The target was alkaline phosphatase from Bacillus.

Target sequence, possibly a single domain: MIHFQWKSLFQRPNAPQNLRFTSTSKSVTVNWDAVAGADSYNVYRGADKRLDKNVTKPEYSTDGLTPDTKLTINVTSVNESGESAMSEIATKTEAEGGTE

Starting antibody Fv, numbered sequentially along each chain: VH: EVQLVQSGAEVKKPGSSVKVSCKASGYNFTVYMMHWVRQAPGQGLEWIGEIYPEYDKTNYNQKFKDRATLTVDKSTSTAYMELSSLRSEDTAVYYCARFLFSGDSPRRSAIWGQGTLVTVSS VL: DIQMTQSPSSVSASVGDRVTITCKASQGIGNDLAWYQQKPGKSPKLLIYAANNLASGVPSRFSDSGSGTDFTLTISSLQPEDFATYFCQQVDETPTTFGGGTKVEIK

Computed backbone of the complex, before any changes:
Amino acid sequence: MIHFQWKSLFQRPNAPQNLRFTSTSKSVTVNWDAVAGADSYNVYRGADKRLDKNVTKPEYSTDGLTPDTKLTINVTSVNESGESAMSEIATKTEAEGGTE
Amino acid sequence: EVQLVQSGAEVKKPGSSVKVSCKASGYNFTVYMMHWVRQAPGQGLEWIGEIYPEYDKTNYNQKFKDRATLTVDKSTSTAYMELSSLRSEDTAVYYCARFLFSGDSPRRSAIWGQGTLVTVSS
Amino acid sequence: DIQMTQSPSSVSASVGDRVTITCKASQGIGNDLAWYQQKPGKSPKLLIYAANNLASGVPSRFSDSGSGTDFTLTISSLQPEDFATYFCQQVDETPTTFGGGTKVEIK
């Protein structure tokens, strides 16, 4: 006999975990662990948390940044029931001379 | 049941505009990206752009960014694609689609509207 | 933009034949590839997503192999309902782009 937990079918997904980044002097890539039950992820950038992208993989990249620039990234998970809480990571592009 | 139902075929003159509607039902319209794709007769598929309905966030194929406008009406769960300055090469079937490719939700795969033929002729 | 190069553009085949169709991406896309079947006058139908996942209701004679840049759709034993045009789609980055299509015709 199989039991369903009715509430779990209507719950928002968990917030993304294990956010990490890599960068160049002009770009940032953020990765996180895939979230069970998520259909996609919203990526917000900057201190004002402006929506930048909705992505289906647990990865986000942006370029065209200036060297030594701080960039705050917030990520949520999304499913039929809605959007998770934000998970935040502070990123920074590399200094220009560092990459040669 | 998840459905995307599009407005009917249109015949347009060059230089005019067309606005195609796509009514969604059976899912939470606001939290999934809506895509627009076209297919000229005998041709492959060409992505026009996407809109995230919750925040009206659009992203356009560079080819169409000066002529295409994507909007939504959240109260009716309807997406719209408007293409201006029409010419004969814009004759195509226009599709709305919801693309979902999550490893955790295989039943949420791509869902396409039935297509709207837009014919541009003198 | 990522170009998807699909081959062949057409194939003539008989019922029961094994048919293979390839797509090559201009850069690595991991497993972010979908395959579609399209019949005349109809919208595309998803066959395979994330390069290895058969969509619900799609017969097991359809399969995919590959990753990165080179992908192959295989129809192991062609059936009468399989005569259609097939497209690949990369979903790694926007603009999402499609292969030019392969028309599978009855010999």
């Amino acid at each position: 006999m199989i039991h369903f937990q009715w509430k779990s079918l209507f719950q928002r997904p968990n917030a993304p975990q294990n956010l990490r980044f890599t960068s160049t002097s002009k770009s940032v890539t953020v990765n996180w662990d895939a979230v069970a039950g998520a259909d996609s992820y919203n990526v917000y950038r900057g201190a004002d948390k402006r929506l930048d992208k909705n992505v289906t993989k647990p990865e986000y990249s942006t370029d065209g940044l200036t060297p030594d620039t701080k960039l705050t990234i917030n990520v949520t998970s999304v499913n039929e029931s809605g959007e998770s809480a934000m998970s935040e990571i502070a990123t920074k592009t590399e200094a220009e001379g560092g990459t040669e | 049941e998840v459905q995307l139902v599009q407005s009917g075929a249109e015949v347009k003159k060059p230089g005019s505009s067309v606005k195609v509607s796509c009514k969604a039902s059976g899912y939470n319209f606001t939290v999934y990206m809506m895509h627009w794709v076209r297919q000229a007769p005998g041709q492959g598929l060409e992505w026009i752009g996407e809109i995230y309905p919750e925040y009206d966030k659009t992203n356009y194929n560079q080819k169409f960014k000066d002529r295409a406008t994507l909007t939504v009406d959240k109260s009716t769960s309807t997406a719209y694609m408007e293409l201006s300055s029409l010419r004969s090469e814009d004759t195509a079937v226009y599709y709305c689609a919801r693309f979902l490719f999550s490893g955790d939700s295989p039943r949420r795969s791509a869902i396409w509207g039935q297509g709207t033929l837009v014919t541009v002729s003198s | 933009d990522i170009q998807m190069t699909q081959s062949p553009s057409s194939v003539s085949a008989s019922v029961g034949d094994r048919v293979t169709i390839t797509c090559k991406a201009s850069q690595g896309i991991g497993n972010d590839l979908a395959w579609y079947q399209q019949k005349p006058g109809k919208s595309p139908k998803l066959l395979i997503y994330a390069a290895n996942n058969l969509a619900s209701g799609v017969p097991s004679r359809f399969s995919d192999s590959g990753s990165g840049t080179d992908f192959t759709l295989t129809i192991s034993s062609l059936q009468p309902e399989d005569f259609a045009t097939y497209f690949c789609q990369q979903v790694d980055e926007t603009p999402t782009t499609f292969g030019g299509g392969t028309k599978v015709e009855i010999k």

All structures and outcomes below were computed predictions, not measurements.

The first variant was heavy-chain K57F+F101Q. Lys57, in CDR-H2, lay against target Leu51 and near the similarly charged Arg50, while Phe101, in CDR-H3, had no consistent partner. The modelled interface improved greatly, and this became the parent sequence. Phe57 covered target Leu51, Asp52 and Lys53, Gln101 met target Asp39, and heavy-chain Ser102 gained a backbone hydrogen bond to that aspartate. Relief of charge repulsion and a better seated CDR-H3 may both have contributed.

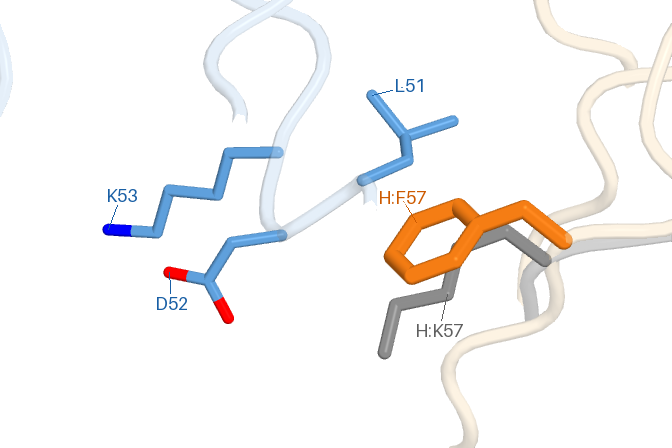
Heavy-chain K57F, with the old side chain in gray, the new one in orange, and target Leu51, Asp52 and Lys53 in blue. These views use one predicted model apiece and draw its polar contacts as dashes; the text follows the consensus of the predictions, so the two can differ.

Heavy-chain Y27R+F57Y changed a CDR-H1 tyrosine that only grazed target Glu80, along with the phenylalanine covering target Leu51 to Lys53. It ranked far worse than the parent sequence. The antibody could not be placed reliably, so there were no new contacts to interpret. An added hydroxyl can be costly to bury, but the arginine could equally have been responsible.

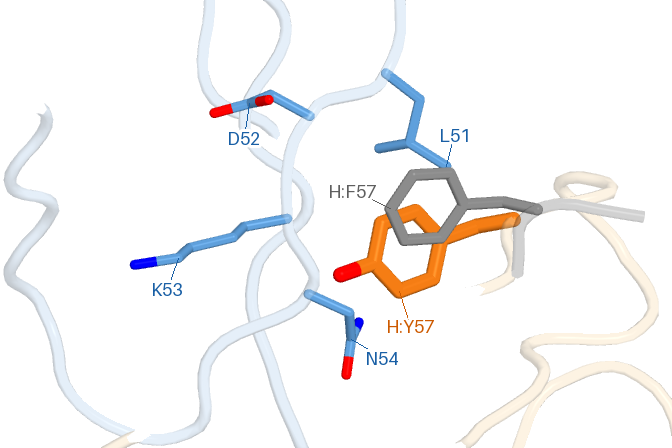
Heavy-chain F57Y, laid onto the parent's pose beside target Leu51 to Asn54.

In heavy-chain Y32R+Y52Q, two aromatic residues were exchanged. Tyr32, in CDR-H1, had hydrogen-bonded to target Asp39 and the Glu80 backbone, and Tyr52, in CDR-H2, had bonded to target Asn42 and leaned on Asn54. The pair was computed to be highly unfavorable. The antibody adopted a different pose, with Arg32 forming a salt bridge to target Glu94 and Gln52 bonding to the backbone of target Phe21. This suggested that one or both tyrosines helped hold the original site.

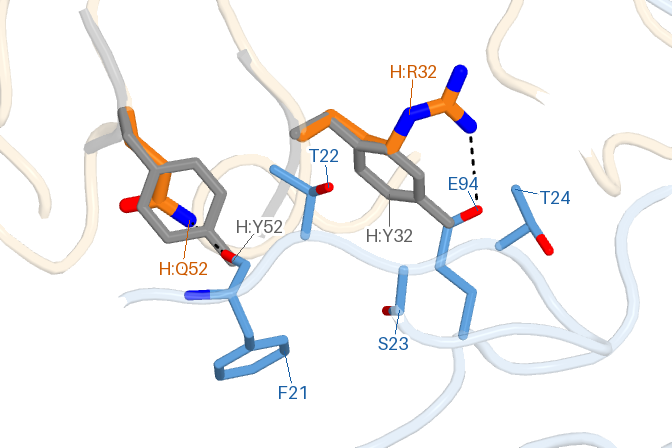
Heavy-chain Y32R+Y52Q, with the old binder laid onto the new pose near target Phe21 to Thr24 and Glu94.

Next came heavy-chain N28Y+L100W. Asn28, in CDR-H1, had hydrogen-bonded to target Glu80 through both backbone and side chain, whereas Leu100, in CDR-H3, just brushed target Thr56. The replacements were predicted to be very harmful, and no dependable complex emerged. Losing the compact amide or crowding the interface with large rings were both plausible causes.

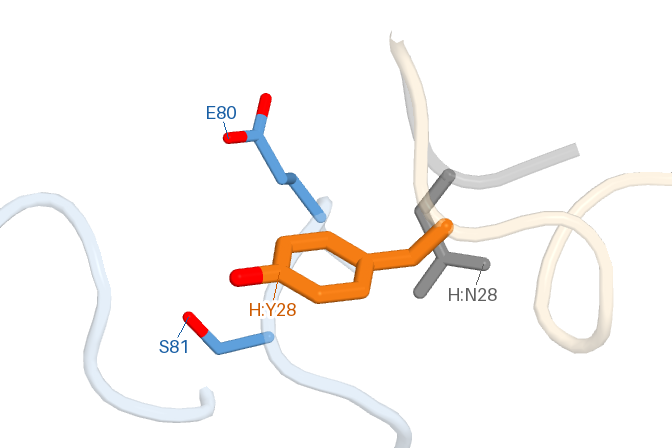
Heavy-chain N28Y beside target Glu80 and Ser81.

Heavy-chain Y27R+R108Q altered the tyrosine at the fringe of target Glu80 and a CDR-H3 arginine with no persistent contact in the parent sequence. Predicted affinity was much lower, and the binding geometry was uncertain. The sparse contacts of the old residues did not explain so large a loss.

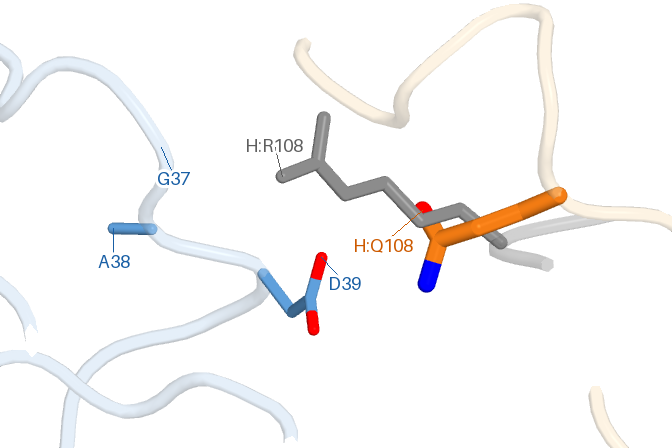
Heavy-chain R108Q, laid onto the parent's pose near target Gly37, Ala38 and Asp39.

Both chains changed in heavy-chain Y55M + light-chain D32N. Tyr55, in CDR-H2, had rested on target Leu51 and hydrogen-bonded to Glu83, while Asp32, in CDR-L1, had formed a salt bridge with target Lys57. The modelled interface deteriorated sharply, leaving no trustworthy pose. Methionine lacks the hydroxyl and asparagine the charge, and either loss might have mattered.

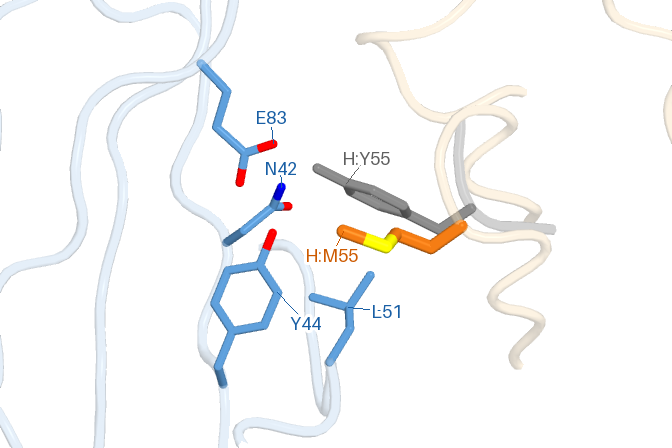
Heavy-chain Y55M among target Asn42, Tyr44, Leu51 and Glu83.

Heavy-chain V31T+F57Y introduced hydroxyls at Val31, a CDR-H1 residue touching target Val78 and Glu80, and at Phe57, over target Leu51 to Lys53. This variant ranked far worse and had no well-defined placement. These positions may prefer nonpolar groups, although Tyr57 was never tested alone.

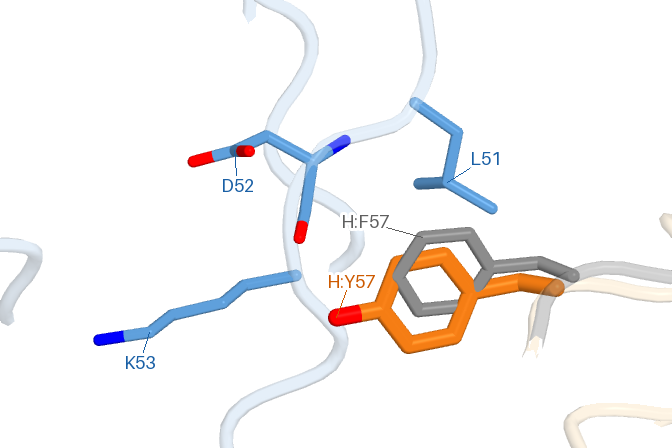
Heavy-chain F57Y, superposed on the parent's pose at target Leu51, Asp52 and Lys53.

With heavy-chain Y32R+S102R, arginines replaced the tyrosine that engaged target Asp39 and Glu80 and the CDR-H3 serine whose backbone paired with Asp39. The change was computed to be strongly unfavorable, and the complex was left unresolved. Positive charge might seem suited to an acidic patch, but long, flexible side chains probably could not reproduce the fit of the ring, the small serine or both.

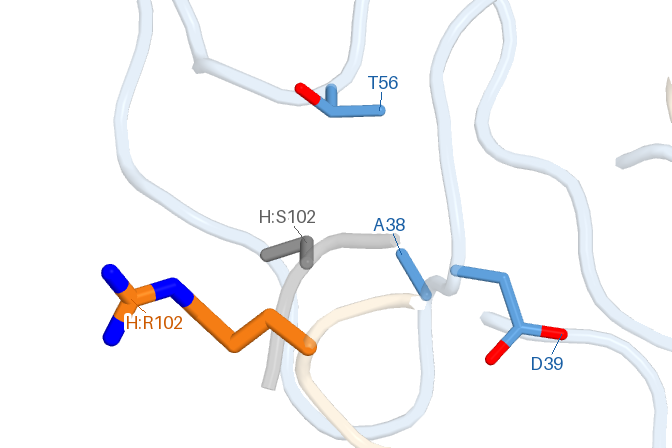
Heavy-chain S102R near target Ala38, Asp39 and Thr56.

Heavy-chain Y27K+S102Y also replaced the serine beside target Asp39, this time with the tyrosine that skimmed target Glu80. Predicted affinity fell steeply, and no reliable arrangement was found. A ring at position 102 may have been too bulky for close backbone pairing, though a role for Tyr27 in shaping CDR-H1 was also possible.

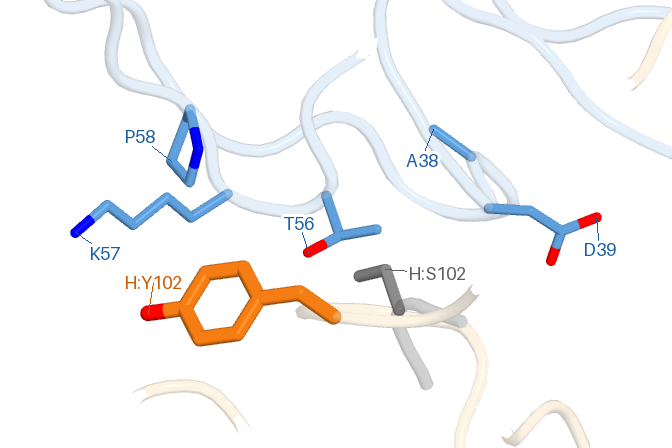
Heavy-chain S102Y near target Ala38, Asp39 and Thr56 to Pro58.

In heavy-chain D104E + light-chain D32Y, one aspartate sat in CDR-H3 without a regular partner, and the light-chain one formed the salt bridge to target Lys57. The pair was predicted to be helpful and was carried forward. Glu104 lay along target Ala34, Val35 and Ala36 and made a backbone hydrogen bond with Gly37, while heavy-chain Ser102 and Ser105 gained bonds to the backbone of target Ala38. Light-chain Tyr32 stayed against Lys57. The wider CDR-H3 contact, or a ring lying on the lysine's hydrocarbon stem, apparently outweighed losing the salt bridge and some packing elsewhere.

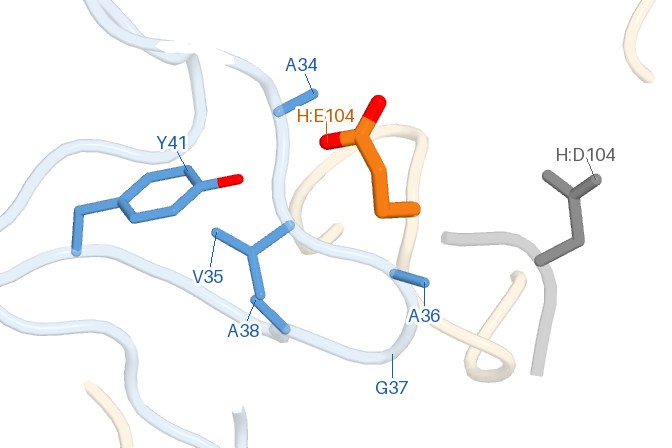
Heavy-chain D104E, with the old binder laid onto the new pose by target Ala34 to Ala38 and Tyr41.

Heavy-chain R107N + light-chain E93D followed. Arg107, in CDR-H3, had formed salt bridges with target Asp39 and Glu80, and Glu93, in CDR-L3, had no lasting contact. The variant ranked better and became the parent sequence. Asn107 made no stable contact, but Asp93 gained a salt bridge to target Lys53, and heavy-chain Pro106 settled against target Gly37. The shorter acid may have placed its charge better, or CDR-H3 may have fitted more easily without the arginine.

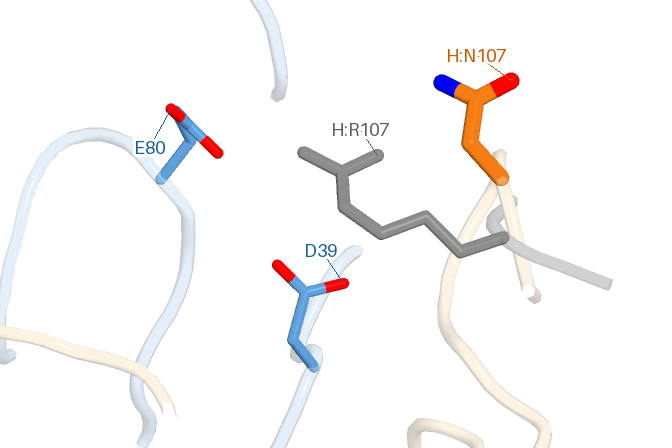
Heavy-chain R107N beside target Asp39 and Glu80.

Heavy-chain E104K + light-chain Y32E reversed the charge of the glutamate along target Ala34 to Gly37, which by then also bonded to target Tyr41, and replaced the ring on target Lys57. The modelled interface deteriorated. Lys104 lost those contacts and only grazed target Asp39, and neighboring CDR-H3 hydrogen bonds rearranged. Glu32 touched Lys57 without forming a salt bridge. Lysine probably fitted the target loop poorly, though the missing ring could have contributed.

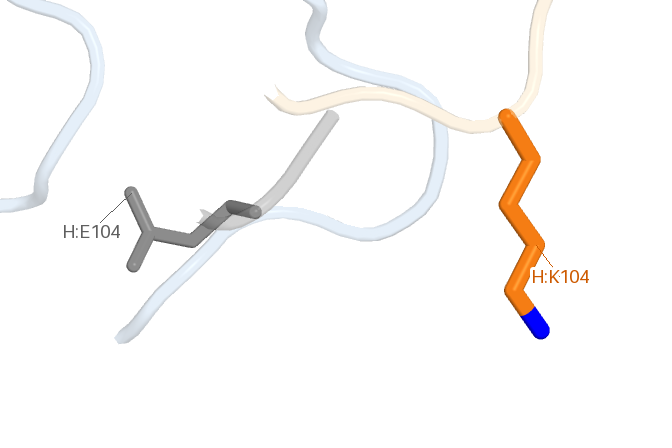
Heavy-chain E104K, with the old binder laid onto the new pose and no target residue close enough to be drawn.

Heavy-chain Y27K+M33E put charges into CDR-H1, where Tyr27 lightly touched target Glu80 and Met33 rested against target Asn54. The result was computed to be very unfavorable, with no credible pose. Burying a carboxylate in place of methionine would likely be costly, but every variant lacking Tyr27 had fared badly, so the cause stayed open.

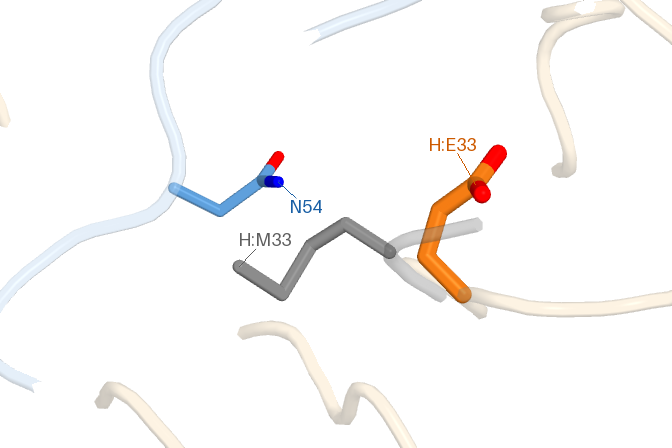
Heavy-chain M33E, laid onto the parent's pose next to target Asn54.

Heavy-chain Q101F + light-chain Y32D restored two starting residues, removing the glutamine against target Asp39 and the tyrosine against target Lys57. It ranked far worse. Asp32 regained its salt bridge, but Phe101 found no steady partner. The backbone bond from heavy-chain Ser102 to Asp39 disappeared, as did the bond from heavy-chain Glu104 to target Tyr41. Gln101 may therefore have supported the loop's hydrogen bonding, for which a recovered ion pair seemed a poor substitute.

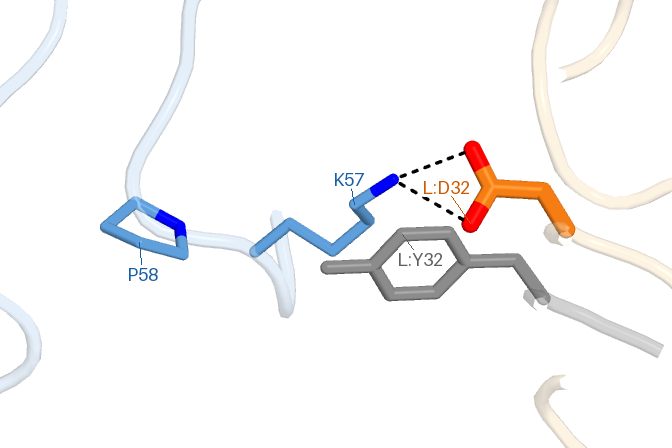
Light-chain Y32D beside target Lys57 and Pro58.

In heavy-chain Y52L+S102W, the tyrosine had contacted target Asn42 and Asn54, and the serine had bonded to the backbone of target Ala38 and Asp39 while touching Thr56. Predicted affinity was far lower. Leu52 scarcely reached target Asn42 and Leu51, and Trp102 kept only the Thr56 contact. Hydrogen bonds were lost at both positions, which likely outweighed a new one between heavy-chain Tyr55 and target Tyr44.

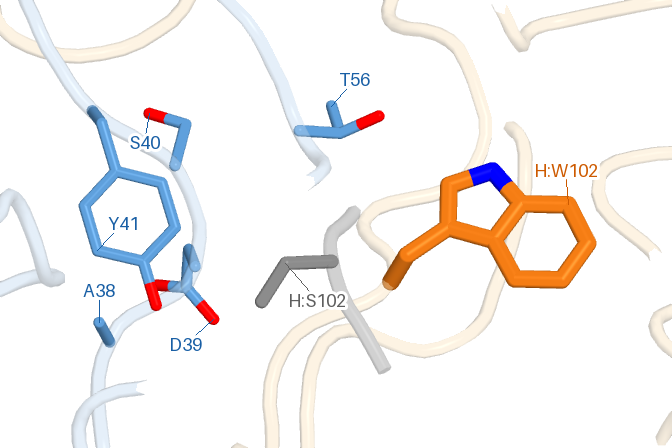
Heavy-chain S102W among target Ala38 to Tyr41 and Thr56.

Heavy-chain Q101F+E104Y placed rings where glutamine had met target Asp39 and glutamate had engaged target Ala34 to Gly37 and Tyr41. This was predicted to be harmful. Tyr104 kept the backbone bond to Gly37 and touched target Ala34 and Pro58, while Phe101 merely brushed target Thr56. Heavy-chain Ser102 and Ser105 lost their backbone pairing with target Asp39 and Ala38, respectively. The Ser102 bond had again vanished when Phe101 returned, strengthening the inference that glutamine helped position the loop.

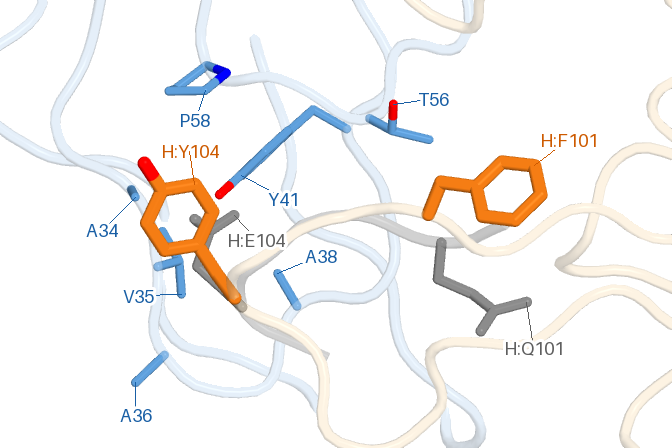
Heavy-chain Q101F+E104Y near target Ala34 to Ala36, Tyr41, Thr56 and Pro58.

Heavy-chain M33F+F57K changed the methionine on target Asn54 and the phenylalanine on target Leu51 to Lys53. The modelled interface deteriorated severely, and the antibody's position became uncertain. Lysine may have revived the repulsion with target Arg50, and a rigid ring may not have fitted the space of a flexible methionine.

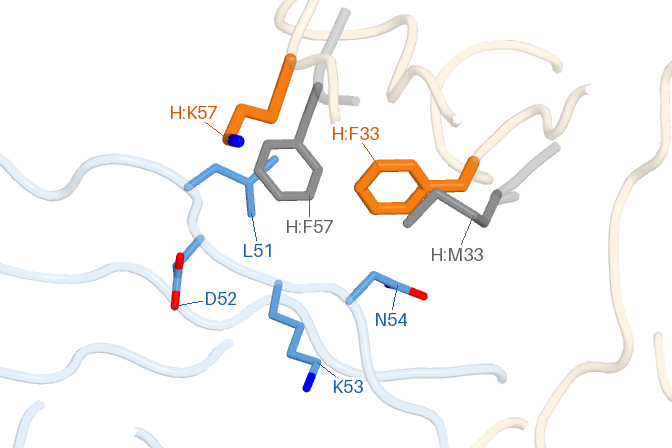
Heavy-chain M33F+F57K beside target Leu51 to Asn54.

Heavy-chain G103A+E104D added a methyl group to a CDR-H3 glycine in faint contact with target Thr56 and shortened the glutamate along target Ala34 to Gly37 and Tyr41. The pair was predicted to be harmless but brought no clear gain, so the parent sequence stayed. Ala103 still skimmed Thr56, and Asp104 kept only the backbone bond to Gly37. Unless alanine compensated, the glutamate's additional contacts mattered less than their extent suggested.

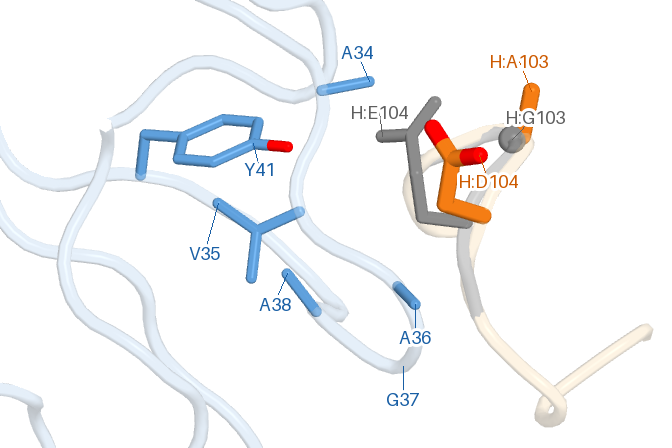
Heavy-chain G103A+E104D near target Ala34 to Ala38 and Tyr41.

The best design overall carried heavy-chain K57F+F101Q+D104E+R107N and light-chain D32Y+E93D. It ranked far better than the start, and its interface was predicted with confidence.

Final sequence: VH: EVQLVQSGAEVKKPGSSVKVSCKASGYNFTVYMMHWVRQAPGQGLEWIGEIYPEYDFTNYNQKFKDRATLTVDKSTSTAYMELSSLRSEDTAVYYCARFLQSGESPNRSAIWGQGTLVTVSS VL: DIQMTQSPSSVSASVGDRVTITCKASQGIGNYLAWYQQKPGKSPKLLIYAANNLASGVPSRFSDSGSGTDFTLTISSLQPEDFATYFCQQVDDTPTTFGGGTKVEIK

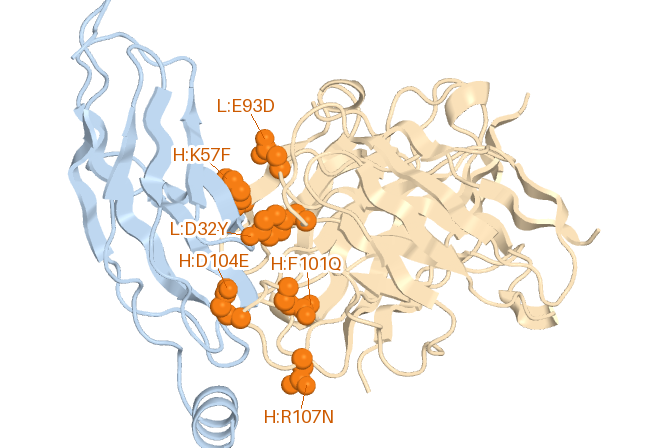
The whole final complex, with the target in pale blue, the binder in pale orange and the side chains that differ from the start as orange spheres.

Because replacements always came in pairs, the preferences of single positions remained inferences. In heavy-chain CDR-H1 and CDR-H2, the predictions favored Asn28 and Tyr32 hydrogen-bonding to the acidic patch of target Asp39 and Glu80, with Tyr52 and Tyr55 bonding to target Asn42 and Glu83. They also favored nonpolar side chains at heavy-chain 31 and 33, and phenylalanine at 57 over target Leu51 to Lys53.

In CDR-H3, they favored backbone pairing with target Gly37 to Asp39, supported by glutamine at 101, a small serine at 102 and an acidic residue at 104. On the light chain, they favored Tyr32 and Asp92 against target Lys57, and Asp93 facing target Lys53. The predictions argued against variants with bulk at heavy-chain 102, phenylalanine at 101, lysine or tyrosine at 57, or new positive charge at heavy-chain 27, 32 or 104. Overall, they rewarded close packing and backbone hydrogen bonds more consistently than salt bridges.